The target is a histidine-containing phosphotransfer domain-containing protein from Colwelliaceae.

Target sequence: MSVETEQASHYLDLELLQGYLDSLGKAIVEQMFSLYSQQVEIYLHDIERAQVNDSLADWQEHCHKMKGAAASVGMCKLHGQLKLLEKTAASQQQKAVLLTELKLANGQAMLAFKDWLASH

Starting nanobody, numbered sequentially along the chain: DVQLVESGGGLVQPGGSLRLSCAASGFTSRIPLMSWFRQAPGKEREFIGAIPIASGFTYYADSEKGRFTISRDNSKNTLYLQMNSLRPEDTAVYYCAAIARKSANSPEVYKYWGQGTLVTVSS

In silico complex, binder last:
């Protein structure tokens, strides 16, 4: 019985990630994580700019992009959160709080991925 | 029921170009990742690159440096490999692969292979 596996499956689609590892090898999966890590900072910056500018169109566009990136690396919890954020009716001020929560959730997903990758 | 079918292989002269296609059918849910591999005579199967359907990112083997481009057409569920500046050492059977669940409710992820398409680069 593995408590670590159950906690990791909360953040990550482990069946998908194992499929990636078996098919492509660890080096490519590391590249997938590295690329996500670089790009997500740009997405979060753009989402923050959209909130500051009160731009619904920019908010939706950049959440959509981050959602696709999260899905591609199997970050299933984060992907689900971004689906809701993309379509939110929240006010500009409420979006500032949501963005803070998104940054925390992204950090949690990345830590889970890094820990999973280190143990495989 | 699930099928990957490569096409576009053939004989091409050194320096030439070729575009391979892989049509995916029978999948009832989105295909998270599609990829290209090749196997030259007497060698192990070699990863070329992969593209997630949900993202615009494309991943290439370290050994692949810019002659090959992978793309997809989501409306046709089709994967492409554009090969330029071909050399005799590119001679191989080229395989399409997919990593996917059979359906949205299936917990298991499987690796699916196409039959391969032969590319021969020779004068």
């Amino acid at each position: 019985m593995s408590v670590e596996t159950e906690q990791a499956s909360h953040y990550l689609d482990l069946e998908l990630l194992q499929g990636y590892l078996d098919s492509l090898g660890k080096a490519i999966v590391e590249q997938m994580f590295s690329l996500y890590s670089q790009q997500v900072e740009i997405y979060l910056h753009d989402i923050e700019r959209a909130q500051v500018n009160d731009s619904l169109a920019d908010w939706q566009e950049h959440c959509h992009k981050m959602k696709g990136a999260a899905a591609s690396v199997g970050m299933c919890k984060l992907h689900g959160q971004l689906k809701l954020l993309e379509k939110t009716a929240a006010s500009q001020q409420q979006k500032a709080v949501l963005l803070t929560e998104l940054k925390l959730a992204n950090g949690q997903a990345m830590l889970a991925f890094k820990d999973w990758l280190a143990s495989h | 029921d699930v099928q990957l079918v490569e096409s576009g292989g053939g004989l091409v002269q050194p320096g030439g170009s070729l575009r391979l296609s892989c049509a995916a059918s029978g999948f009832t849910s989105r295909i998270p990742l599609m990829s290209w591999f090749r196997q030259a005579p007497g060698k192990e199967r070699e990863f070329i690159g992969a593209i997630p359907i949900a993202s615009g990112f494309t991943y290439y083997a370290d050994s692949e440096k810019g002659r090959f481009t992978i793309s997809r057409d989501n409306s046709k569920n089709t994967l492409y490999l554009q090969m330029n500046s071909l050399r005799p050492e590119d001679t191989a059977v080229y395989y399409c692969a997919a990593i996917a669940r059979k359906s949205a409710n299936s917990p298991e992820v499987y690796k699916y292979w196409g039959q391969g398409t032969l590319v021969t680069v020779s004068s």

All structures and outcomes here are computed predictions, and none has been measured.

The first variant, M34E+P107R, ranks higher than the starting nanobody and becomes the working design. Position 34 in CDR1 makes no lasting contact as either methionine or glutamate, and position 107 in CDR3 only grazes target Glu15 before and after. An arginine near that carboxylate may be electrostatically favorable, but the contacts don't explain the gain or assign it to either swap.

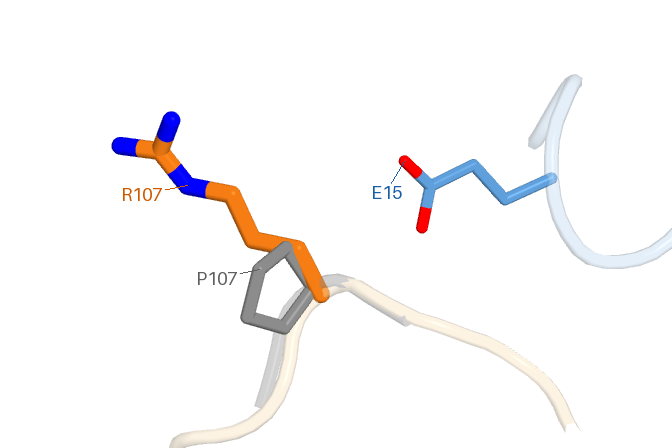
P107R beside target Glu15, with the old side chain in gray, the new one in orange and the target in blue. The close-ups each come from a single predicted structure, whose polar contacts are dashed; the discussion ignores those that don't recur across predictions.

I99Y+K111L, both in CDR3, is predicted to destabilize the complex severely. Ile99 lies against target Gly19, Tyr20, Ser23 and Leu24. Tyrosine reaches target Leu16 and hydrogen-bonds to Ser23 but gives up Gly19 and Leu24, and binder Leu33 also loses Leu24. Leu111, meanwhile, cannot make lysine's hydrogen bond to target Ser23. Either an oversized ring or the missing polar group could be responsible.

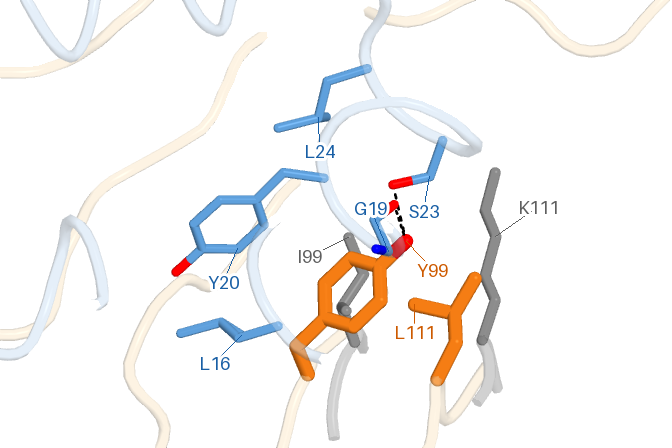
I99Y+K111L with target Leu16, Gly19, Tyr20, Ser23 and Leu24.

With Y59W, predicted affinity decreases sharply. Tyr59 in CDR2 rests on target Gln31, Met32 and Leu35, whereas the tryptophan variant cannot be placed reliably. The larger indole may simply not fit this stretch of helix.

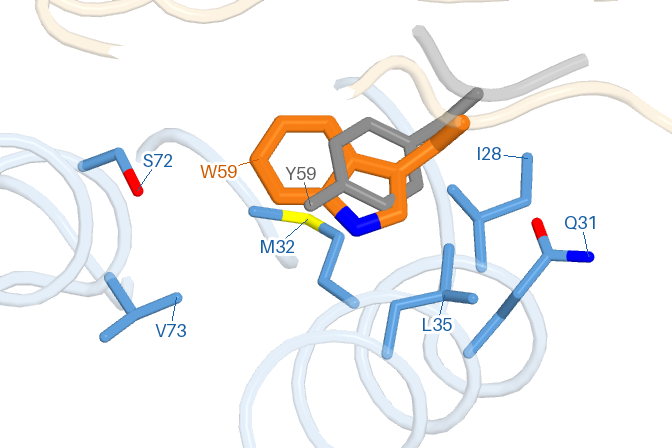
Y59W among target Ile28, Gln31, Met32, Leu35, Ser72 and Val73.

L33Q+F57R ranks far lower than the working design. Leu33 in CDR1 covers target Tyr20 and Leu24, and Phe57 in CDR2 covers target Leu35 and Gln39. The variant has no dependable binding geometry, so its contacts are unknown. Burying polar groups on these largely hydrophobic patches is probably costly, though the two effects cannot be separated.

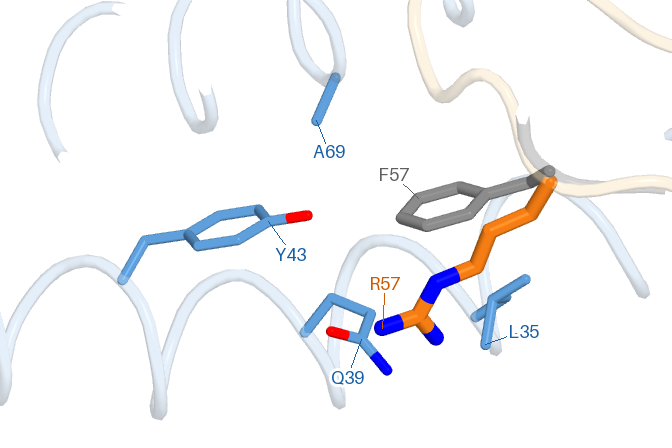
F57R laid onto the earlier design's pose, with target Leu35, Gln39, Tyr43 and Ala69.

The S55Q variant is predicted to bind much more weakly. Ser55 in CDR2 skims target Gly68, Ala69 and Ser72. Glutamine holds no persistent contact, and binder Pro52 comes off target Ser72. Such small target residues allow a close approach, which a longer side chain likely obstructs.

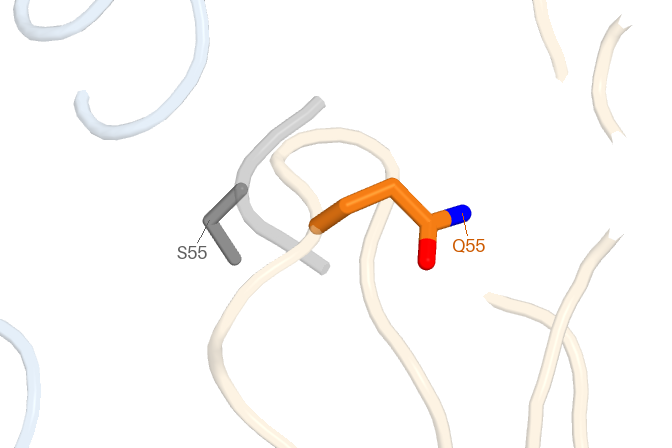
S55Q, with the old binder laid onto the new pose and no target residue near enough to draw.

T58K+A104P leaves the ranking essentially unchanged and is not kept. Thr58 in CDR2 has no stable partner, and lysine only brushes target Gln31 and Leu35. Position 104 in CDR3 stays unengaged. Binder Phe57 picks up target Tyr36 and Ala69, with no evident net benefit.

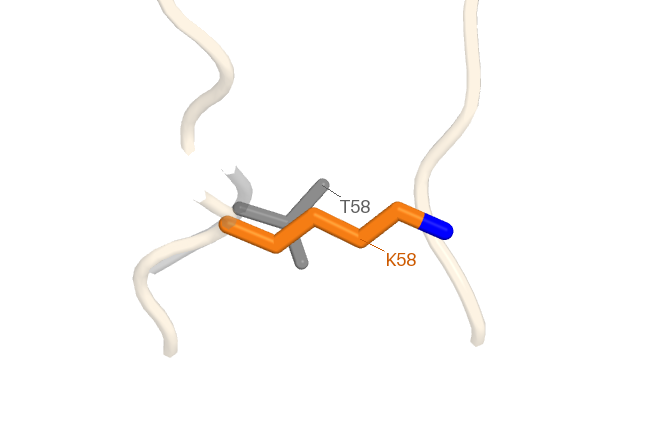
T58K, with no target residue within drawing range.

For S55R+I99L, predicted affinity decreases steeply. Arg55 trades serine's light touch on target Gly68, Ala69 and Ser72 for a marginal one on Lys65. Leu99 keeps target Gly19 and Tyr20 but loses Ser23 and Leu24, and binder Lys111 stops packing against Ser23. Bulk at 55 is again suspect, and leucine's different branching may also suit the helix less well.

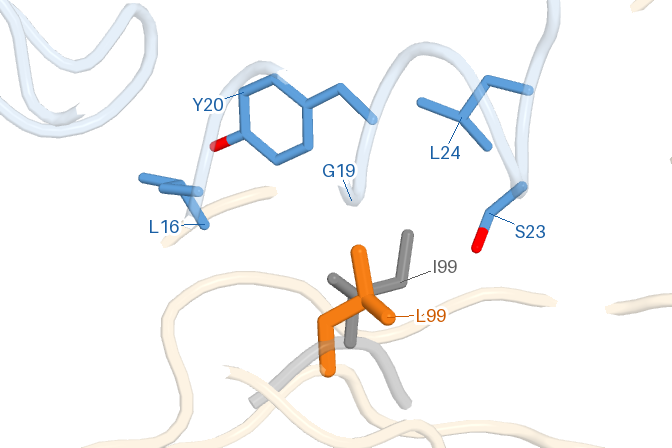
I99L with target Leu16, Gly19, Tyr20, Ser23 and Leu24.

A104P+Y110Q is predicted to stabilize the complex, and both swaps join the working design. Neither CDR3 position engages the target steadily before or after, and binder Ile99 actually loses target Gly19, so the contacts offer no explanation. A change in loop conformation is possible. A104P also appeared in the neutral pair, but no variant isolates it or Y110Q.

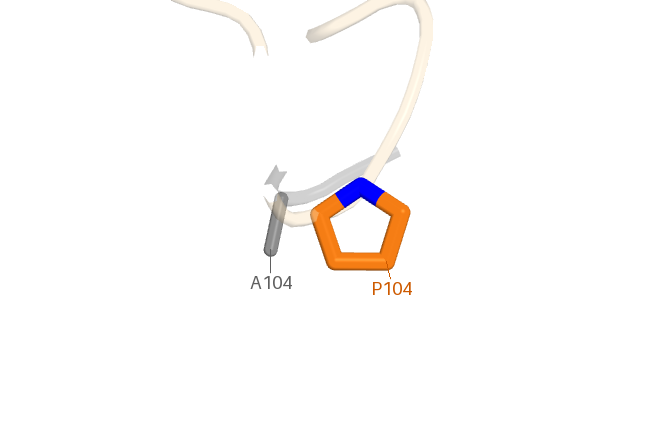
A104P, with no target residue close enough to show.

R101K ranks lower. Arg101 in CDR3 forms a salt bridge with target Asp13, which lysine fails to hold here. Since the charge is conserved, arginine's longer reach and broad guanidinium group probably make the pairing more dependable.

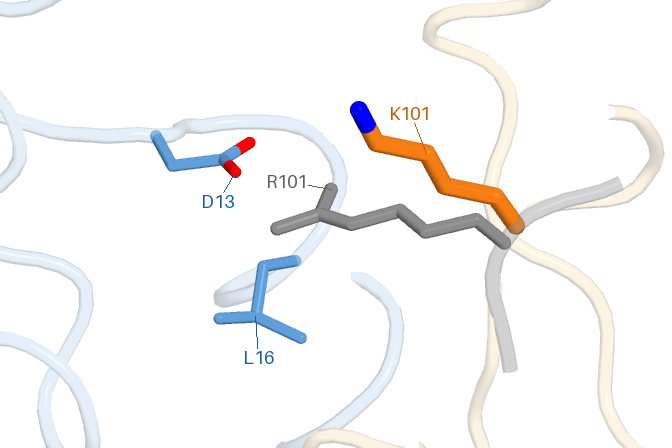
R101K with target Asp13 and Leu16.

S55Q+R107K is predicted to destabilize the complex greatly. Gln55 makes a backbone-to-backbone hydrogen bond with target Ala69, which does not use its longer side chain. Arg107, by now resting against target Glu15, gives way to a lysine that hardly reaches it, and binder Ala50 loses target Leu24. S55Q was very costly alone, so it may account for much of this loss.

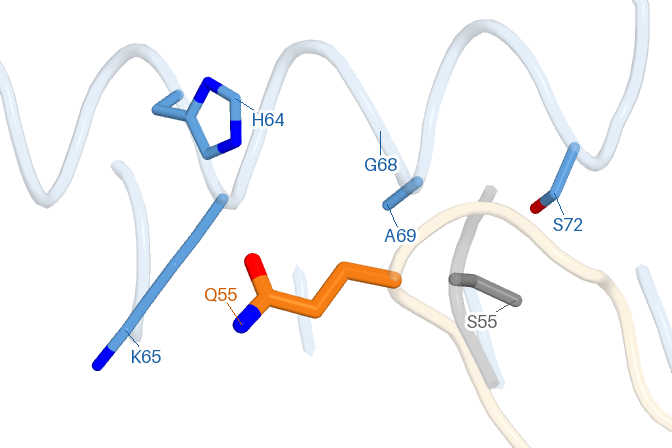
S55Q with target His64, Lys65, Gly68, Ala69 and Ser72.

E108Y+K111Y, in CDR3, ranks far lower. Tyr108 loses glutamate's faint contact with target Glu15. Tyr111 lies against target Gly19 and Ser23 and hydrogen-bonds to Asp22 and the Gly19 backbone. However, lysine's hydrogen bond to Ser23 is gone, as is binder Ile99's packing there. The new interactions apparently do not repay what the pair disturbs.

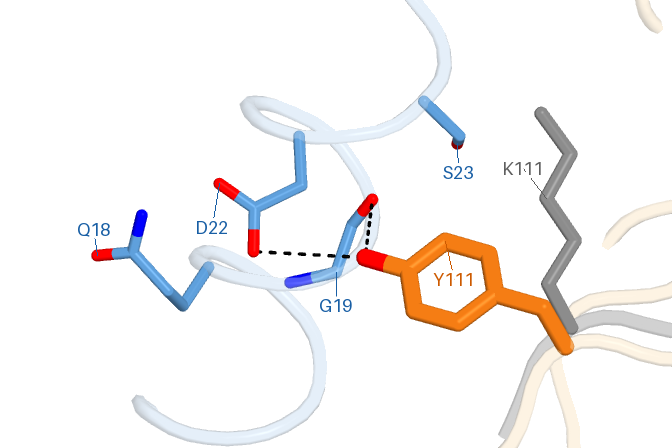
K111Y with target Gln18, Gly19, Asp22 and Ser23.

The R101K+K111E variant is predicted to bind far more weakly. This time Lys101 keeps the salt bridge to target Asp13. Glu111 still hydrogen-bonds to target Ser23 but no longer packs against it, and binder Asp62 loses a hydrogen bond to target Gln31. The drop exceeds that of R101K alone, implicating K111E, perhaps because it brings a negative charge near target Asp22.

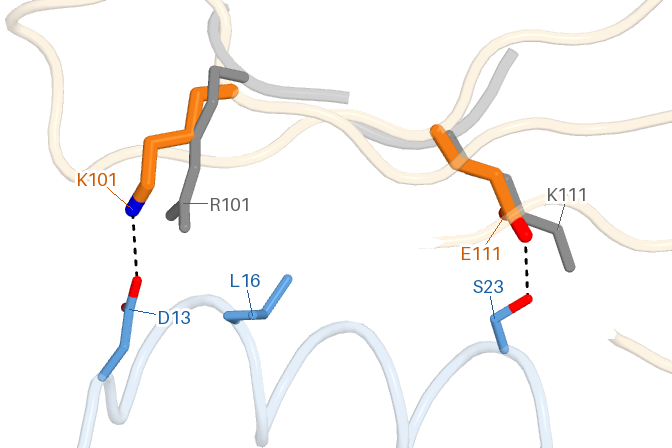
R101K+K111E with target Asp13, Leu16 and Ser23.

Predicted affinity decreases with R101N. The salt bridge to target Asp13 disappears and nothing replaces it, as one would expect of a short, neutral side chain.

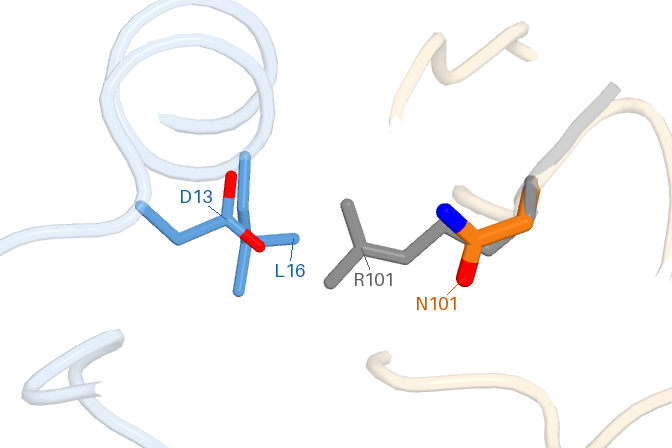
R101N with target Asp13 and Leu16.

P52A is predicted to bind more tightly and is carried into the working design. Alanine sits against target Ser72 as proline did, but its CDR2 neighbors gain contacts: Ser55 makes a backbone hydrogen bond to target Ser72, and Phe57 reaches target Ala69. Removing the proline ring plausibly lets the loop settle against the helix. Binder Ala50 loses target Leu24 and binder Asp62 loses target Gln31, suggesting that those contacts are dispensable.

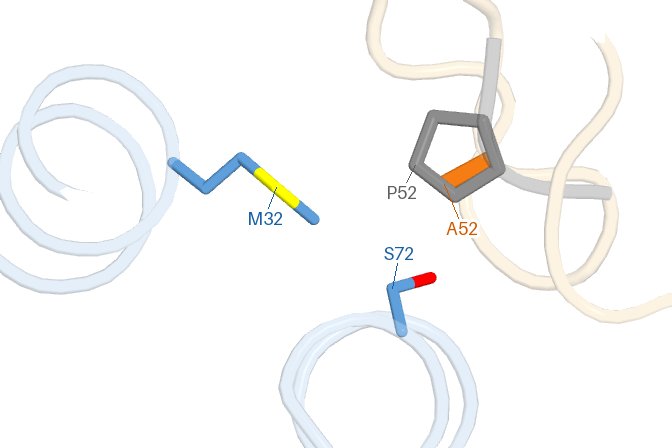
P52A with target Met32 and Ser72.

F57V+R101L ranks much lower. Phe57 spans target Leu35, Gln39 and Ala69, while valine scarcely reaches Leu35, and Leu101 cannot pair with target Asp13. The losses spread, with binder Ala52, Ile99 and Val109 releasing target Ser72, Ser23 and Glu15, respectively. Removing an anchor from each of two loops seems to loosen the whole interface.

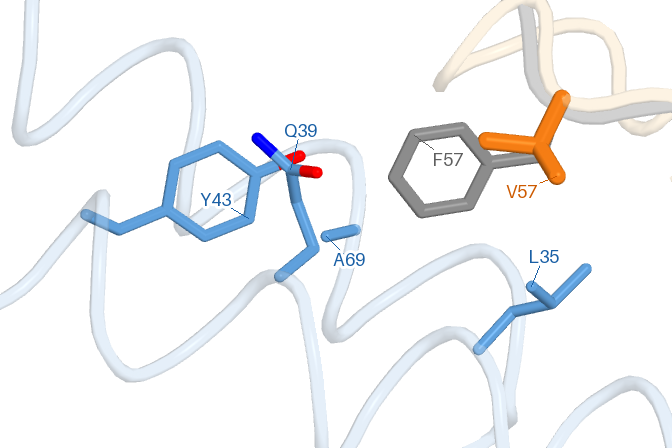
F57V with target Leu35, Gln39, Tyr43 and Ala69.

L33I+R101K is predicted to destabilize the complex. Ile33 keeps target Tyr20 but exchanges Leu24 for Met32, and Lys101 retains the bridge to target Asp13. Binder Tyr59 and Ile99 gain target Ile28 and Leu24, respectively, while binder Ala52 leaves target Ser72. Because R101K was already unfavorable alone, the effect of isoleucine remains uncertain.

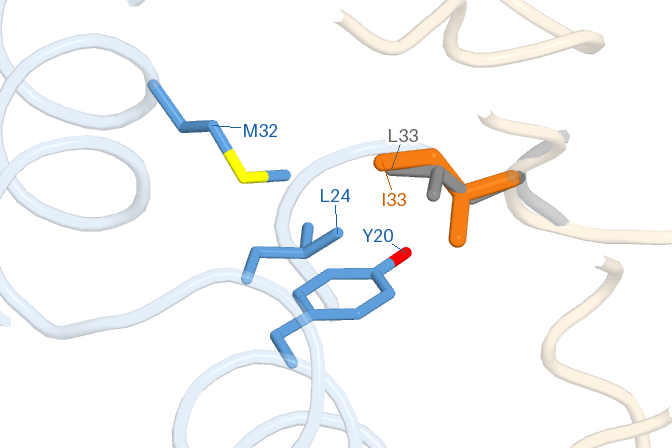
L33I with target Tyr20, Leu24 and Met32.

The best design carries M34E+P52A+A104P+P107R+Y110Q. It ranks far higher than the start, and its interface is predicted with confidence.

Final sequence: DVQLVESGGGLVQPGGSLRLSCAASGFTSRIPLESWFRQAPGKEREFIGAIAIASGFTYYADSEKGRFTISRDNSKNTLYLQMNSLRPEDTAVYYCAAIARKSPNSREVQKYWGQGTLVTVSS

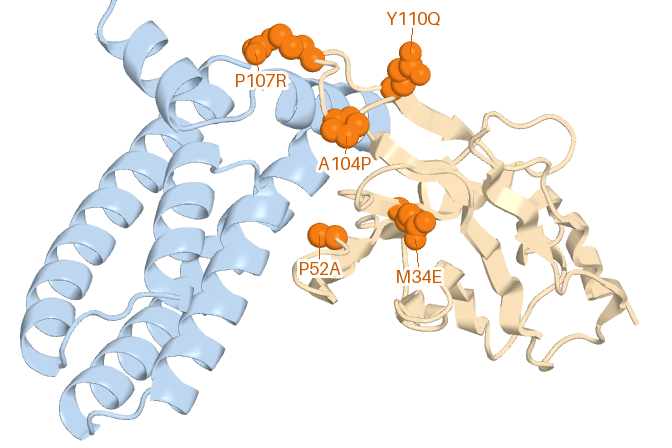
The whole final complex, with the target in pale blue, the binder in pale orange and side chains that differ from the start as orange spheres.

The predictions favor a closely fitted hydrophobic surface against this target's helices. Binder Leu33, Ile99 and framework Phe47 cover the patch around target Tyr20, Leu24 and Ile28, with binder Pro32 and Val109 on target Leu16. The aromatic rings of binder Phe57 and Tyr59 cover the region around target Met32 and Leu35. Among the polar contacts, arginine is favored at binder position 101 for target Asp13, and lysine at 111 for target Ser23. Facing target Gly68, Ala69 and Ser72, the preference is for small CDR2 residues: Ala52, Ala54 and Ser55.

The same predictions argue against long side chains at binder position 55, tryptophan at 59, an acid at 111 and replacing Arg101. On the weaker evidence of paired swaps, they also discourage changing Leu33, Phe57 or Ile99. The favored designs leave those anchors intact, open up position 52 with alanine and confine other changes to the margins of the interface.